# Reading an Interface: A Helical Binder on ATP Synthase Subunit Delta

Two neighbouring arginines stand out at this site. They put a double positive charge beside a strip of small and greasy residues, so a binder here must answer charge at one end and grease at the other. The target is ATP synthase subunit delta from *Desulfovibrio desulfuricans*, possibly one domain of it. This protein helps connect the enzyme's catalytic head to its membrane-embedded part.

Structures and outcomes alike are computed: each effect is a prediction model's judgement of the interface, and no experiment has confirmed any of them.

Target sequence: MIDTVVARRYANAIFALGKKDGDDALSSRGECLAALGEALAAAPGLDMTLKSPVIGVEEKKAVLDKLLGKLKADQTMRSFCFLLADKERLAFLREISAWYGKLLDEAKGIVRGELVTAVKLSADKKAKLKESLEKKTGTALELTFAVDKDILGGMVLKMGDRVLDASLRAQLGILRETFKRGE

Starting binder, 70 residues: KKKLSKELKKAIKQFLKYAKKAKKKGKKGEDDDDFELAEVMAEFIIFMLKEQGFSPEEVEEYEKELKKYL

Predicted starting complex, target first:
Amino acid sequence: MIDTVVARRYANAIFALGKKDGDDALSSRGECLAALGEALAAAPGLDMTLKSPVIGVEEKKAVLDKLLGKLKADQTMRSFCFLLADKERLAFLREISAWYGKLLDEAKGIVRGELVTAVKLSADKKAKLKESLEKKTGTALELTFAVDKDILGGMVLKMGDRVLDASLRAQLGILRETFKRGE
Amino acid sequence: KKKLSKELKKAIKQFLKYAKKAKKKGKKGEDDDDFELAEVMAEFIIFMLKEQGFSPEEVEEYEKELKKYL
Repeated sequence: MIDTVVARRYANAIFALGKKDGDDALSSRGECLAALGEALAAAPGLDMTLKSPVIGVEEKKAVLDKLLGKLKADQTMRSFCFLLADKERLAFLREISAWYGKLLDEAKGIVRGELVTAVKLSADKKAKLKESLEKKTGTALELTFAVDKDILGGMVLKMGDRVLDASLRAQLGILRETFKRGE
Repeated sequence: KKKLSKELKKAIKQFLKYAKKAKKKGKKGEDDDDFELAEVMAEFIIFMLKEQGFSPEEVEEYEKELKKYL
């Protein structure tokens, strides 16, 4: 709860700085945040080091500097991460990245969802279904696919907090109206 | 007097933009996104001034100026 509010504030600020630098800069900084968050998730020792109250801020910055160099972060991103270290807000990096991703998707008109089916879909069927959904909704979709044998035939489309269960054909009309309001 | 970097100029411009938007809305938004963004941006500006080697006196002058808009 409190972590979400703090993460939103920092994500909004760094995103606002990038809006005048162009879509490439916005995307590049988002990739940097995501890669940094993934590196921390994959290396619990590194994560503990950056969050530890026993490790000095300058030592944390030295570790961050090396990571950011490998990620080819621009100066704005380097300064931003160092600010987070000074404010003891490195714990929010993954949430900041997630919120930034939402802002970026909104700016690009991308909607993300999960499509759950009773049976596995071939790559060709996944692509055709994605294309059909994009055509019917008029939006760019980023879909992940999952199999749940326990659903009663057909499919379930999960989009943010919404879950659409029933025939895909019947649900496309409801889905399209939701996206028009969310534009 | 030290020259402002491109990054600092952009941050100050964004700070002023959002501080002005928050002022137009009045004091009603304690949870106002524009005011909160302006506060974080001011925090970032002060950090970058220190990082780029501005003197403590220069940083304090900028901090006072930024506060006038909040």

## The site and the starting binder

The arginines are the target's Arg8 and Arg9. In the starting model, the binder's Asp33 (in the loop) and Glu36 (on helix 2) form salt bridges there. Further along helix 2, Leu37, Val40 and Met41 cover the target's Asn12, Ala13 and neighbours, while Phe44 and Phe47 sit among Leu17, Ser79, Phe82 and Leu83. Glu51 hydrogen-bonds to Ser79. Helix 1 adds Lys10, paired with Asp21, and Gln14 and Tyr18, both at Ala16.

Each step below edits the reference, meaning the best design so far.

## Helix 1 beside Leu17

Step 1 makes one edit, Ala11Leu. The binder's Ala11 lies on helix 1, where its small side chain only grazes the target's Leu17. Variant Ala11Leu -> predicted affinity loss, and a large one. The reference stays as it is. The new leucine does pack against Leu17, as one greasy side chain should against another, so the modelled contacts do not explain the drop.

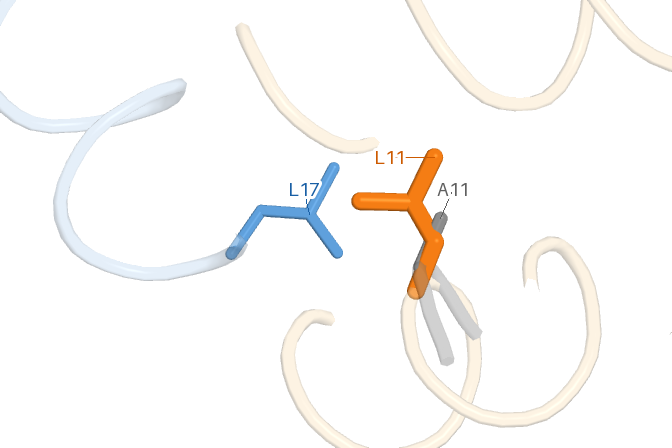
Ala11Leu beside the target's Leu17, with the old side chain in gray, the new one in orange and the target in blue. In every panel, a dashed line is a polar contact in that particular model; the text follows the consensus of the predictions, so the two can differ.

## The aromatic stretch of helix 2

Step 2 combines Met41Leu, Phe44Asn and Phe47Gln. In the reference, Met41 packs on Ala13 and Leu17, Phe44 on Leu17, Thr76, Ser79, Phe80 and Leu83, and Phe47 on Ser79, Phe82, Leu83 and Asp86. For binding to the target, the trio is predicted to be harmful, so the reference stands. The binder shifts in its pose. Leu41 keeps only Leu17, Asn44 hydrogen-bonds to Ser79, and Gln47 keeps Ser79 and Phe82. Helix 1 loses its contacts with Asp21 and Ala16. Polar side chains probably suit this greasy surface poorly, though the three edits are not separated.

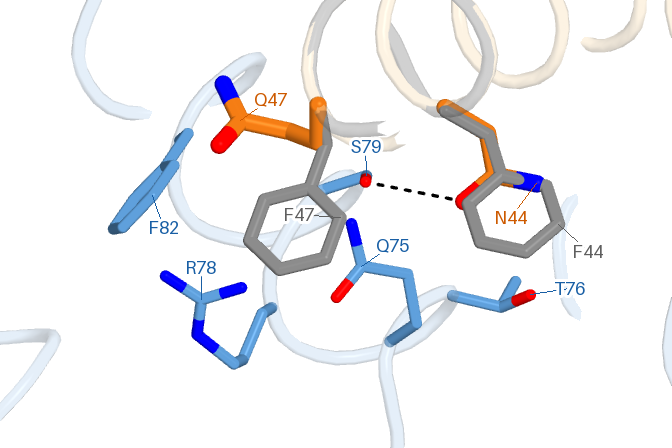
Phe44Asn and Phe47Gln near the target's Gln75, Thr76, Arg78, Ser79 and Phe82, with the old binder laid onto the new pose.

Step 3 is Glu43Asp, on helix 2. Glu43 hydrogen-bonds to the target's Tyr10 and packs along Lys87. The Glu43Asp form of the binder is predicted to grip the target less tightly, and it is set aside. Asp43 still packs on Lys87 and now forms a salt bridge with it, but the Tyr10 bond is gone. So are Gln14's bond at Ala16 and Glu36's salt bridge with Arg8. The shorter side chain may simply not reach Tyr10; whether that accounts for the loss is unclear.

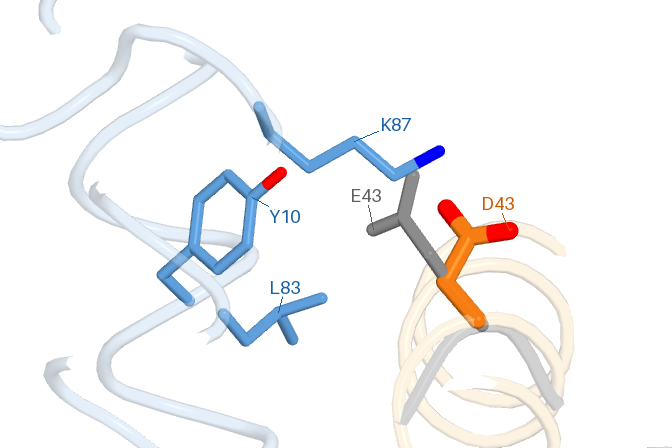
Glu43Asp with the target's Tyr10, Leu83 and Lys87.

Step 4 brings Lys10Met, Tyr18Ala and Phe44Tyr together. Lys10 pairs with Asp21, Tyr18 rests on Ala16, and Phe44 fills the greasy pocket described in step 2. Here's what the set does to this binder: it lowers predicted affinity by a wide margin, and the reference is unchanged. Met10 packs on Lys20 instead of pairing with Asp21, Ala18 holds no steady contact, and Tyr44 keeps Leu17, Ser79 and Leu83 but loses Thr76 and Phe80. A lost charge pair and a lost aromatic ring are both plausible costs, and the step cannot divide the blame.

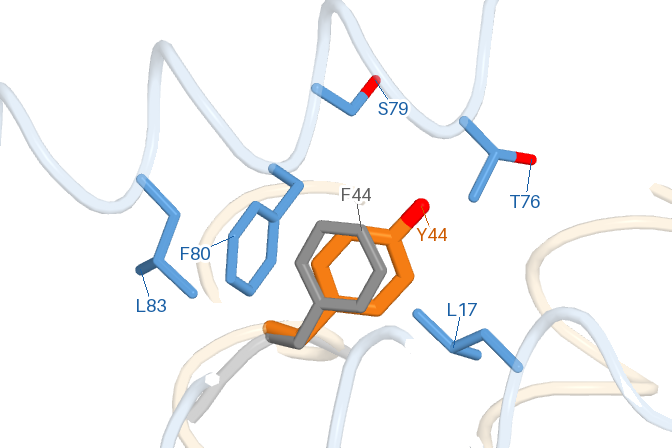
Phe44Tyr among the target's Leu17, Thr76, Ser79, Phe80 and Leu83.

Step 5 tests Phe47Leu alone. Phe47 packs on the target's Ser79, Phe82, Leu83 and Asp86. With Phe47Leu in place, the target is predicted to be engaged far worse than by the reference, which therefore remains. The model does not settle on a trustworthy arrangement, so there are no new contacts to read. Leucine is greasy too, but it is smaller and has no aromatic ring, which may matter beside Phe82.

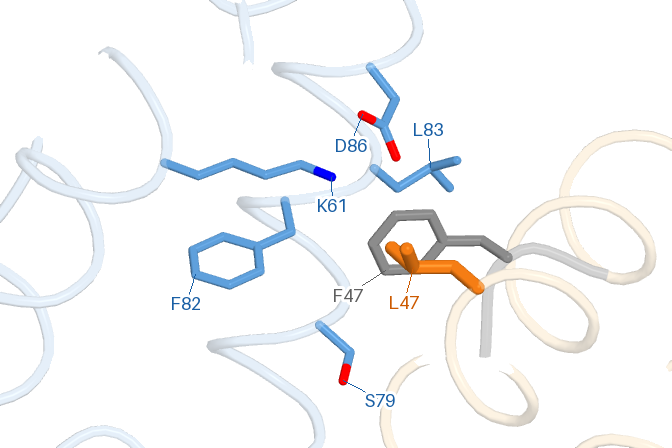
Phe47Leu near the target's Lys61, Ser79, Phe82, Leu83 and Asp86.

## The small-residue patch at Asn12, Ala13 and Ala16

Step 6 is Leu37Thr, near the start of helix 2. Leu37 packs on the target's Asn12, Ala13 and Ala16. Variant Leu37Thr -> predicted affinity gain, a plain one, and this design becomes the reference. Thr37 itself touches less, keeping only Ala13. Its neighbours adjust: Gln14 now packs on Leu17, Tyr18 hydrogen-bonds to Lys19, and Met41 exchanges Ala13 for Ala16 while keeping Leu17. A smaller, more polar side chain may fit better beside Asn12 and the alanines.

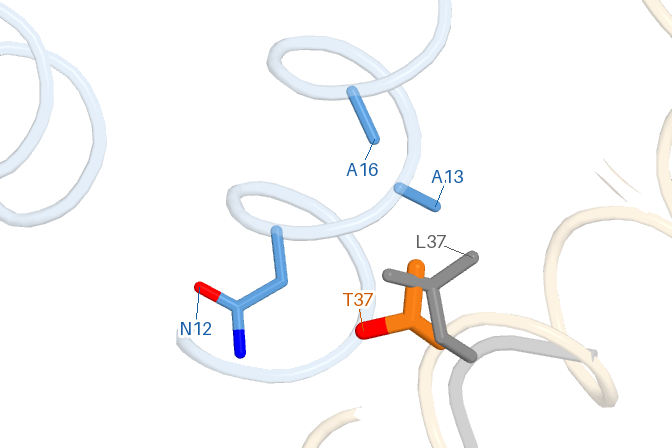
Leu37Thr facing the target's Asn12, Ala13 and Ala16.

## The far end of helix 2: Ser79 and Phe82

Step 7 is Glu51Tyr. Glu51, late on helix 2, hydrogen-bonds to the target's Ser79. For binding to the target, Glu51Tyr is predicted to be harmful, and the Thr37 design remains the reference. Tyr51 packs on Phe82 but no longer bonds to Ser79. The aromatic contact apparently does not repay the lost polar one.

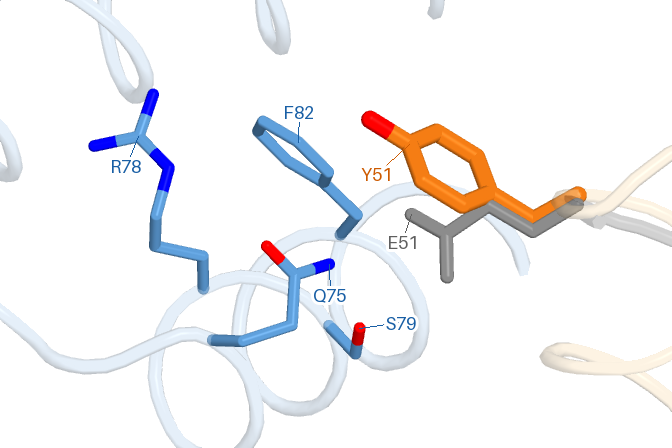
Glu51Tyr with the target's Gln75, Arg78, Ser79 and Phe82.

Step 8 joins Lys17Ile, Val40Thr and Phe47Leu. Lys17 has no steady contact, Val40 packs on Arg9, Tyr10 and Ala13, and Phe47 has the neighbours seen in step 5. The triple-edited form of the binder is predicted to grip the target far less tightly, so it is dropped. Ile17 still touches nothing, and Thr40 gains a hydrogen bond to Arg9 while holding Tyr10 and Ala13. Leu47 keeps Ser79, Phe82 and Leu83 but loses Asp86. Glu36's salt bridge with Arg9 and Glu43's bond to Tyr10 also vanish. Phe47Leu was costly alone in step 5, so it is a likely contributor here.

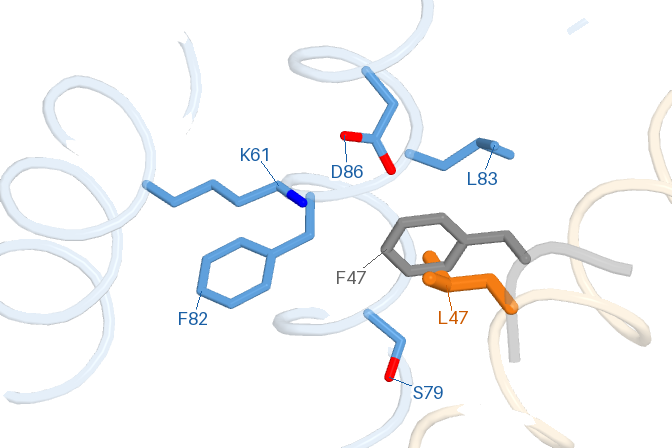
Phe47Leu, now in a three-edit variant, near the target's Lys61, Ser79, Phe82, Leu83 and Asp86.

Step 9 combines Lys10Val, Phe44Lys and Glu51Val. The old residues supply the salt bridge to Asp21, the greasy packing around Leu17 and Leu83, and the hydrogen bond to Ser79. Here's what the set does to this binder: it lowers predicted affinity severely, and the reference holds. No reliable placement emerges, so the new contacts are unknown. A charged lysine among greasy residues is a poor match in principle, but the other two edits may contribute as well.

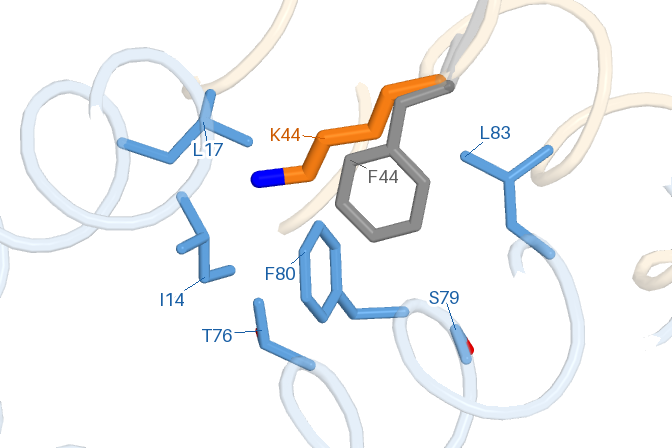
Phe44Lys laid onto the earlier design's pose, near the target's Ile14, Leu17, Thr76, Ser79, Phe80 and Leu83.

## The charged rim

Step 10 groups Ala11Lys, Glu36Asp and Glu43Asp. Ala11 grazes Leu17, Glu36 bridges Arg8 and Arg9, and Glu43 contacts Tyr10 and Lys87. With all three in place, the target is predicted to be engaged about as well as by the reference, which is kept. Lys11 packs on Leu17 and Thr76 and pairs with Asp21, while Lys10 lets Asp21 go. Asp36 keeps Arg9 but not Arg8, and Asp43 keeps Lys87 but not Tyr10. Both acidic positions stay acidic, and one lysine replaces another at Asp21, which may be why the changes balance.

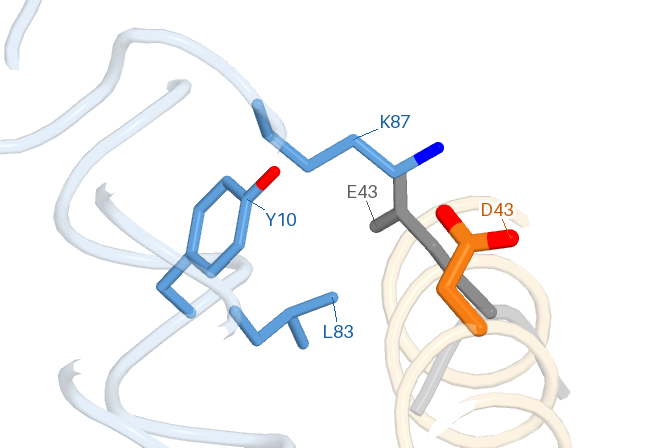
Glu43Asp, in a three-edit variant, with the target's Tyr10, Leu83 and Lys87.

Step 11 combines Lys10Asn, Met41Tyr and Phe44Ser. Lys10 pairs with Asp21, Met41 packs on Ala16 and Leu17, and Phe44 fills its usual pocket. Variant Lys10Asn, Met41Tyr, Phe44Ser -> predicted affinity loss, again large, with no change of reference. The modelled pose is too uncertain to interpret. Serine is small and polar, so it probably leaves the Phe44 pocket poorly filled, but no single edit can be blamed.

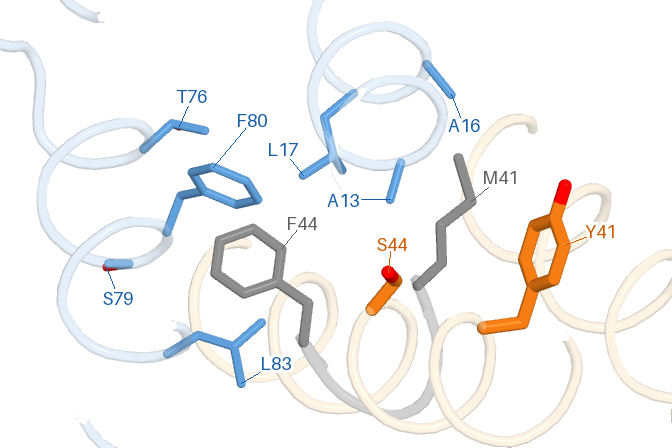
Phe44Ser and Met41Tyr near the target's Ala13, Ala16, Leu17, Thr76, Ser79, Phe80 and Leu83.

Step 12 is Ile46Leu, on helix 2 but without steady contact with the target. For binding to the target, Ile46Leu is predicted to be inconsequential, and the reference is retained. Leu46 makes no steady contact either. One greasy residue replaces another of similar size away from the interface, so little change is reasonable.

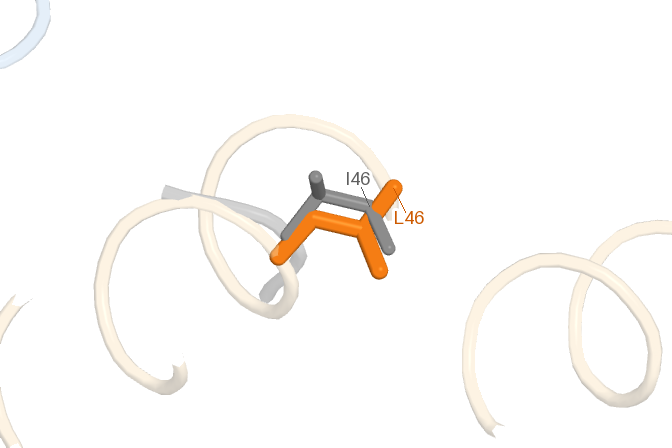
Ile46Leu, with no target residue close enough to be drawn.

Step 13 unites Gln14Asn, Glu36Arg and Glu51Arg. Gln14 hydrogen-bonds to the backbone of Ala16 and packs on Leu17 and Lys20, Glu36 bridges both arginines, and Glu51 bonds to Ser79. This form of the binder is predicted to grip the target far less tightly, and it is discarded. Asn14 keeps the Ala16 bond but loses the packing. Arg51 keeps Ser79 and adds Phe82. Arg36 now lies close to Arg9, like charge against like, and that repulsion is a plausible cost, though not an isolated one.

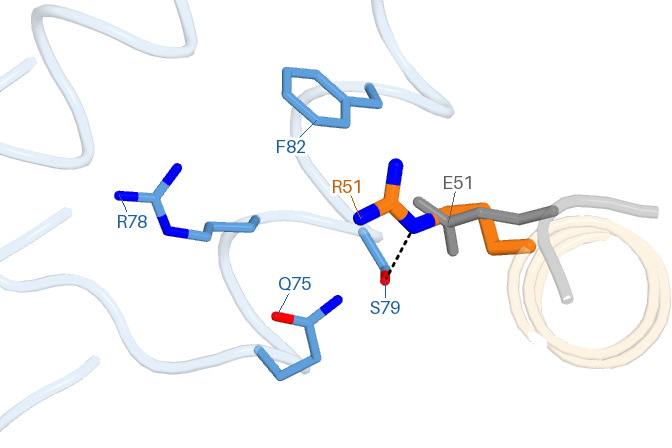
Glu51Arg with the target's Gln75, Arg78, Ser79 and Phe82.

Step 14 makes the edits Ala11Ser, Tyr18Glu and Asp33Glu. Ala11 grazes Leu17, Tyr18 packs on Ala16 and bonds to Lys19, and Asp33 bridges Arg8. Here's what they do to this binder: together they lower predicted affinity sharply, leaving the reference in place. The model offers no dependable pose. Replacing the ring at Ala16 with a charged side chain may hurt, but the evidence cannot single it out.

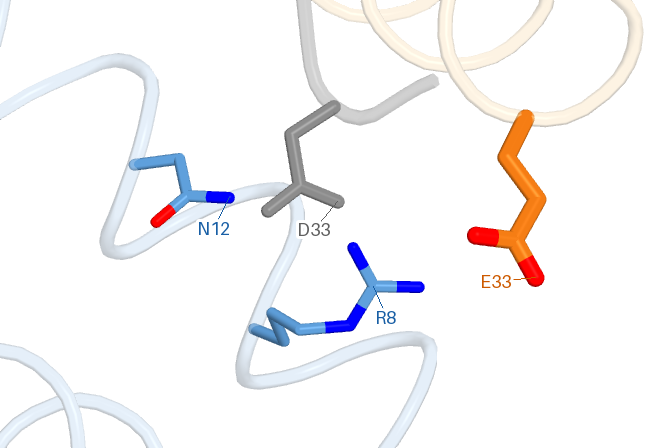
Asp33Glu laid onto the earlier design's pose, near the target's Arg8 and Asn12.

Step 15 is Asp33Gln, in the loop, where Asp33 forms its salt bridge with Arg8. With Asp33Gln in place, the target is predicted to be engaged about as well as by the reference, which is not replaced. Gln33 only brushes Arg8 and Asn12. Meanwhile Glu39 picks up a salt bridge with Arg9 as Glu36 gives one up. Other acids nearby may cushion the lost charge.

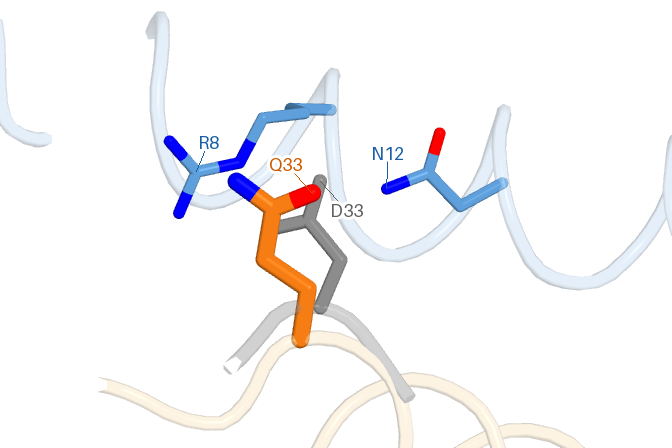
Asp33Gln near the target's Arg8 and Asn12.

## Both helices along the greasy strip

Step 16 combines Ala11Leu, Val40Ile and Met48Arg. Ala11 grazes Leu17, Val40 packs on Arg9, Tyr10 and Ala13, and Met48 barely meets Ser79. Variant Ala11Leu, Val40Ile, Met48Arg -> predicted affinity gain, a plain one, and it becomes the new reference. Leu11 packs on Leu17, Ile40 keeps all of Val40's contacts, and Arg48 lies against Gln75. Asp33 also reaches Arg9, while Glu43 loses Tyr10. Added greasy surface may help, but the trio is not separated, and Ala11Leu alone fared badly in step 1, before Thr37 was present.

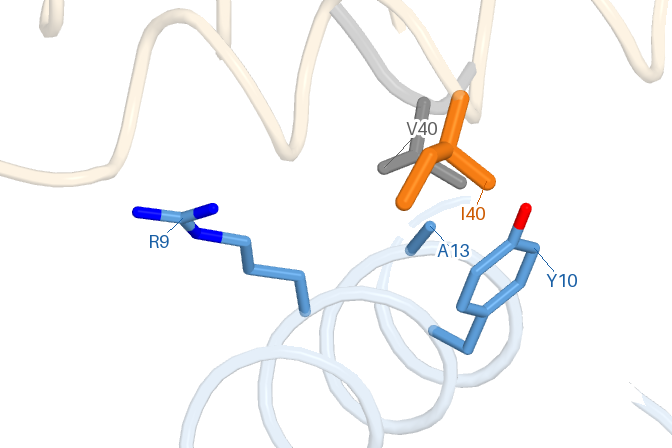
Val40Ile against the target's Arg9, Tyr10 and Ala13.

Step 17 is Asp32Glu, in the loop, where Asp32 makes no steady contact. For binding to the target, Asp32Glu is predicted to be inconsequential, and the reference stays. Glu32 just brushes Arg9, and Gln14 adds packing on Lys20. The charge is unchanged and the contact slight, which fits the result.

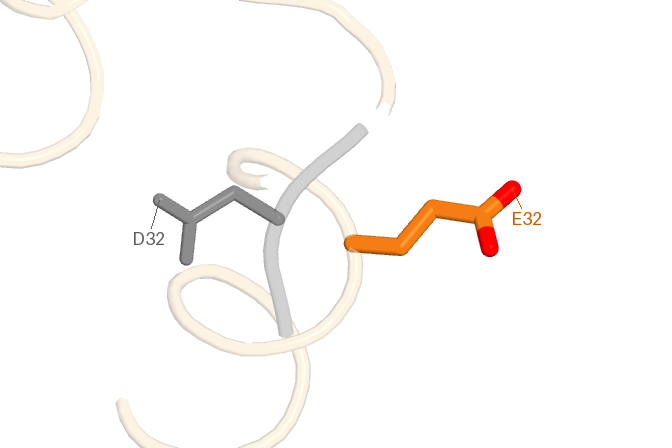
Asp32Glu, with no target residue close enough to be drawn.

Step 18 returns to Gln14, this time with Gln14Asn alone. Gln14 hydrogen-bonds to the backbone of Ala16 and packs on Leu17. The Gln14Asn form of the binder is predicted to grip the target about as tightly, so the reference is kept. Asn14 bonds to the backbone of Leu17 instead and still packs on that residue. Both side chains carry an amide, which probably makes the exchange easy.

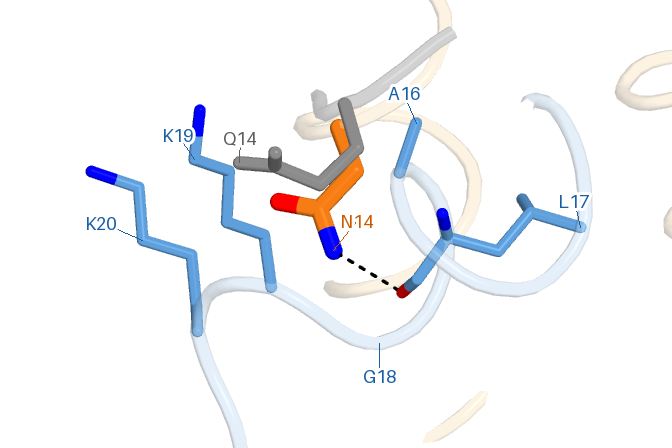
Gln14Asn near the target's Ala16, Leu17, Gly18, Lys19 and Lys20.

## The resulting complex

The best predicted design is the one from step 16. It differs from the start by Ala11Leu, Leu37Thr, Val40Ile and Met48Arg, and is predicted to bind better than the start.

Final binder: KKKLSKELKKLIKQFLKYAKKAKKKGKKGEDDDDFETAEIMAEFIIFRLKEQGFSPEEVEEYEKELKKYL

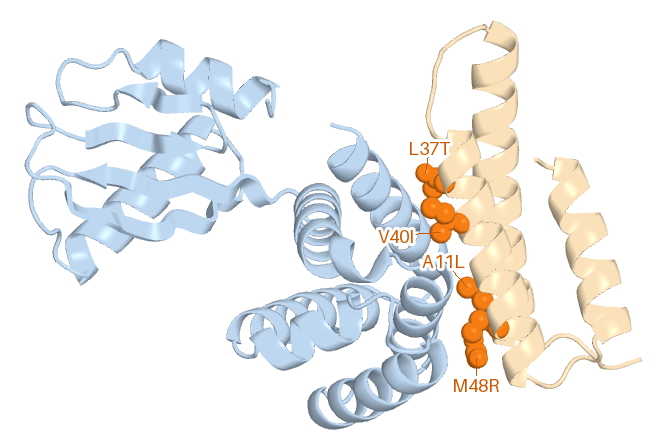
The whole final complex, with the target in pale blue, the binder in pale orange and the side chains that differ from the start as orange spheres.

## What this target wants from a binder

The predictions favor a large aromatic at binder positions 44 and 47, facing the target's Leu17, Ser79, Phe82 and Leu83. The case is firmest at 47, where leucine alone costs dearly. At 44, asparagine, tyrosine, lysine and serine all appear in losing variants, but always with other edits.

Beside Asn12 and Ala13, a small threonine at 37 is favored over leucine. Isoleucine at 40 and leucine at 11 belong to the best design, as does arginine at 48, but their separate shares are unknown, and leucine at 11 seems to depend on its surroundings.

Near Arg8 and Arg9, acidic residues suit the target's charge. Position 36 tolerates aspartate in a mixed variant, while arginine there appears in a losing one. Position 33 can give up its charge without a predicted penalty. Glutamate is the safer choice at 43, and at 51 it outperforms tyrosine. Lysine at 10, opposite Asp21, and tyrosine at 18, on Ala16, look worth keeping, although their replacements were never tested alone. Position 14 accepts glutamine or asparagine.

What to avoid, then, is polar or charged side chains in the aromatic pocket and positive charge facing the arginines. A new contact is also no guarantee: leucine at 11 and tyrosine at 51 each gained packing, and each, as a single edit, was predicted to weaken binding.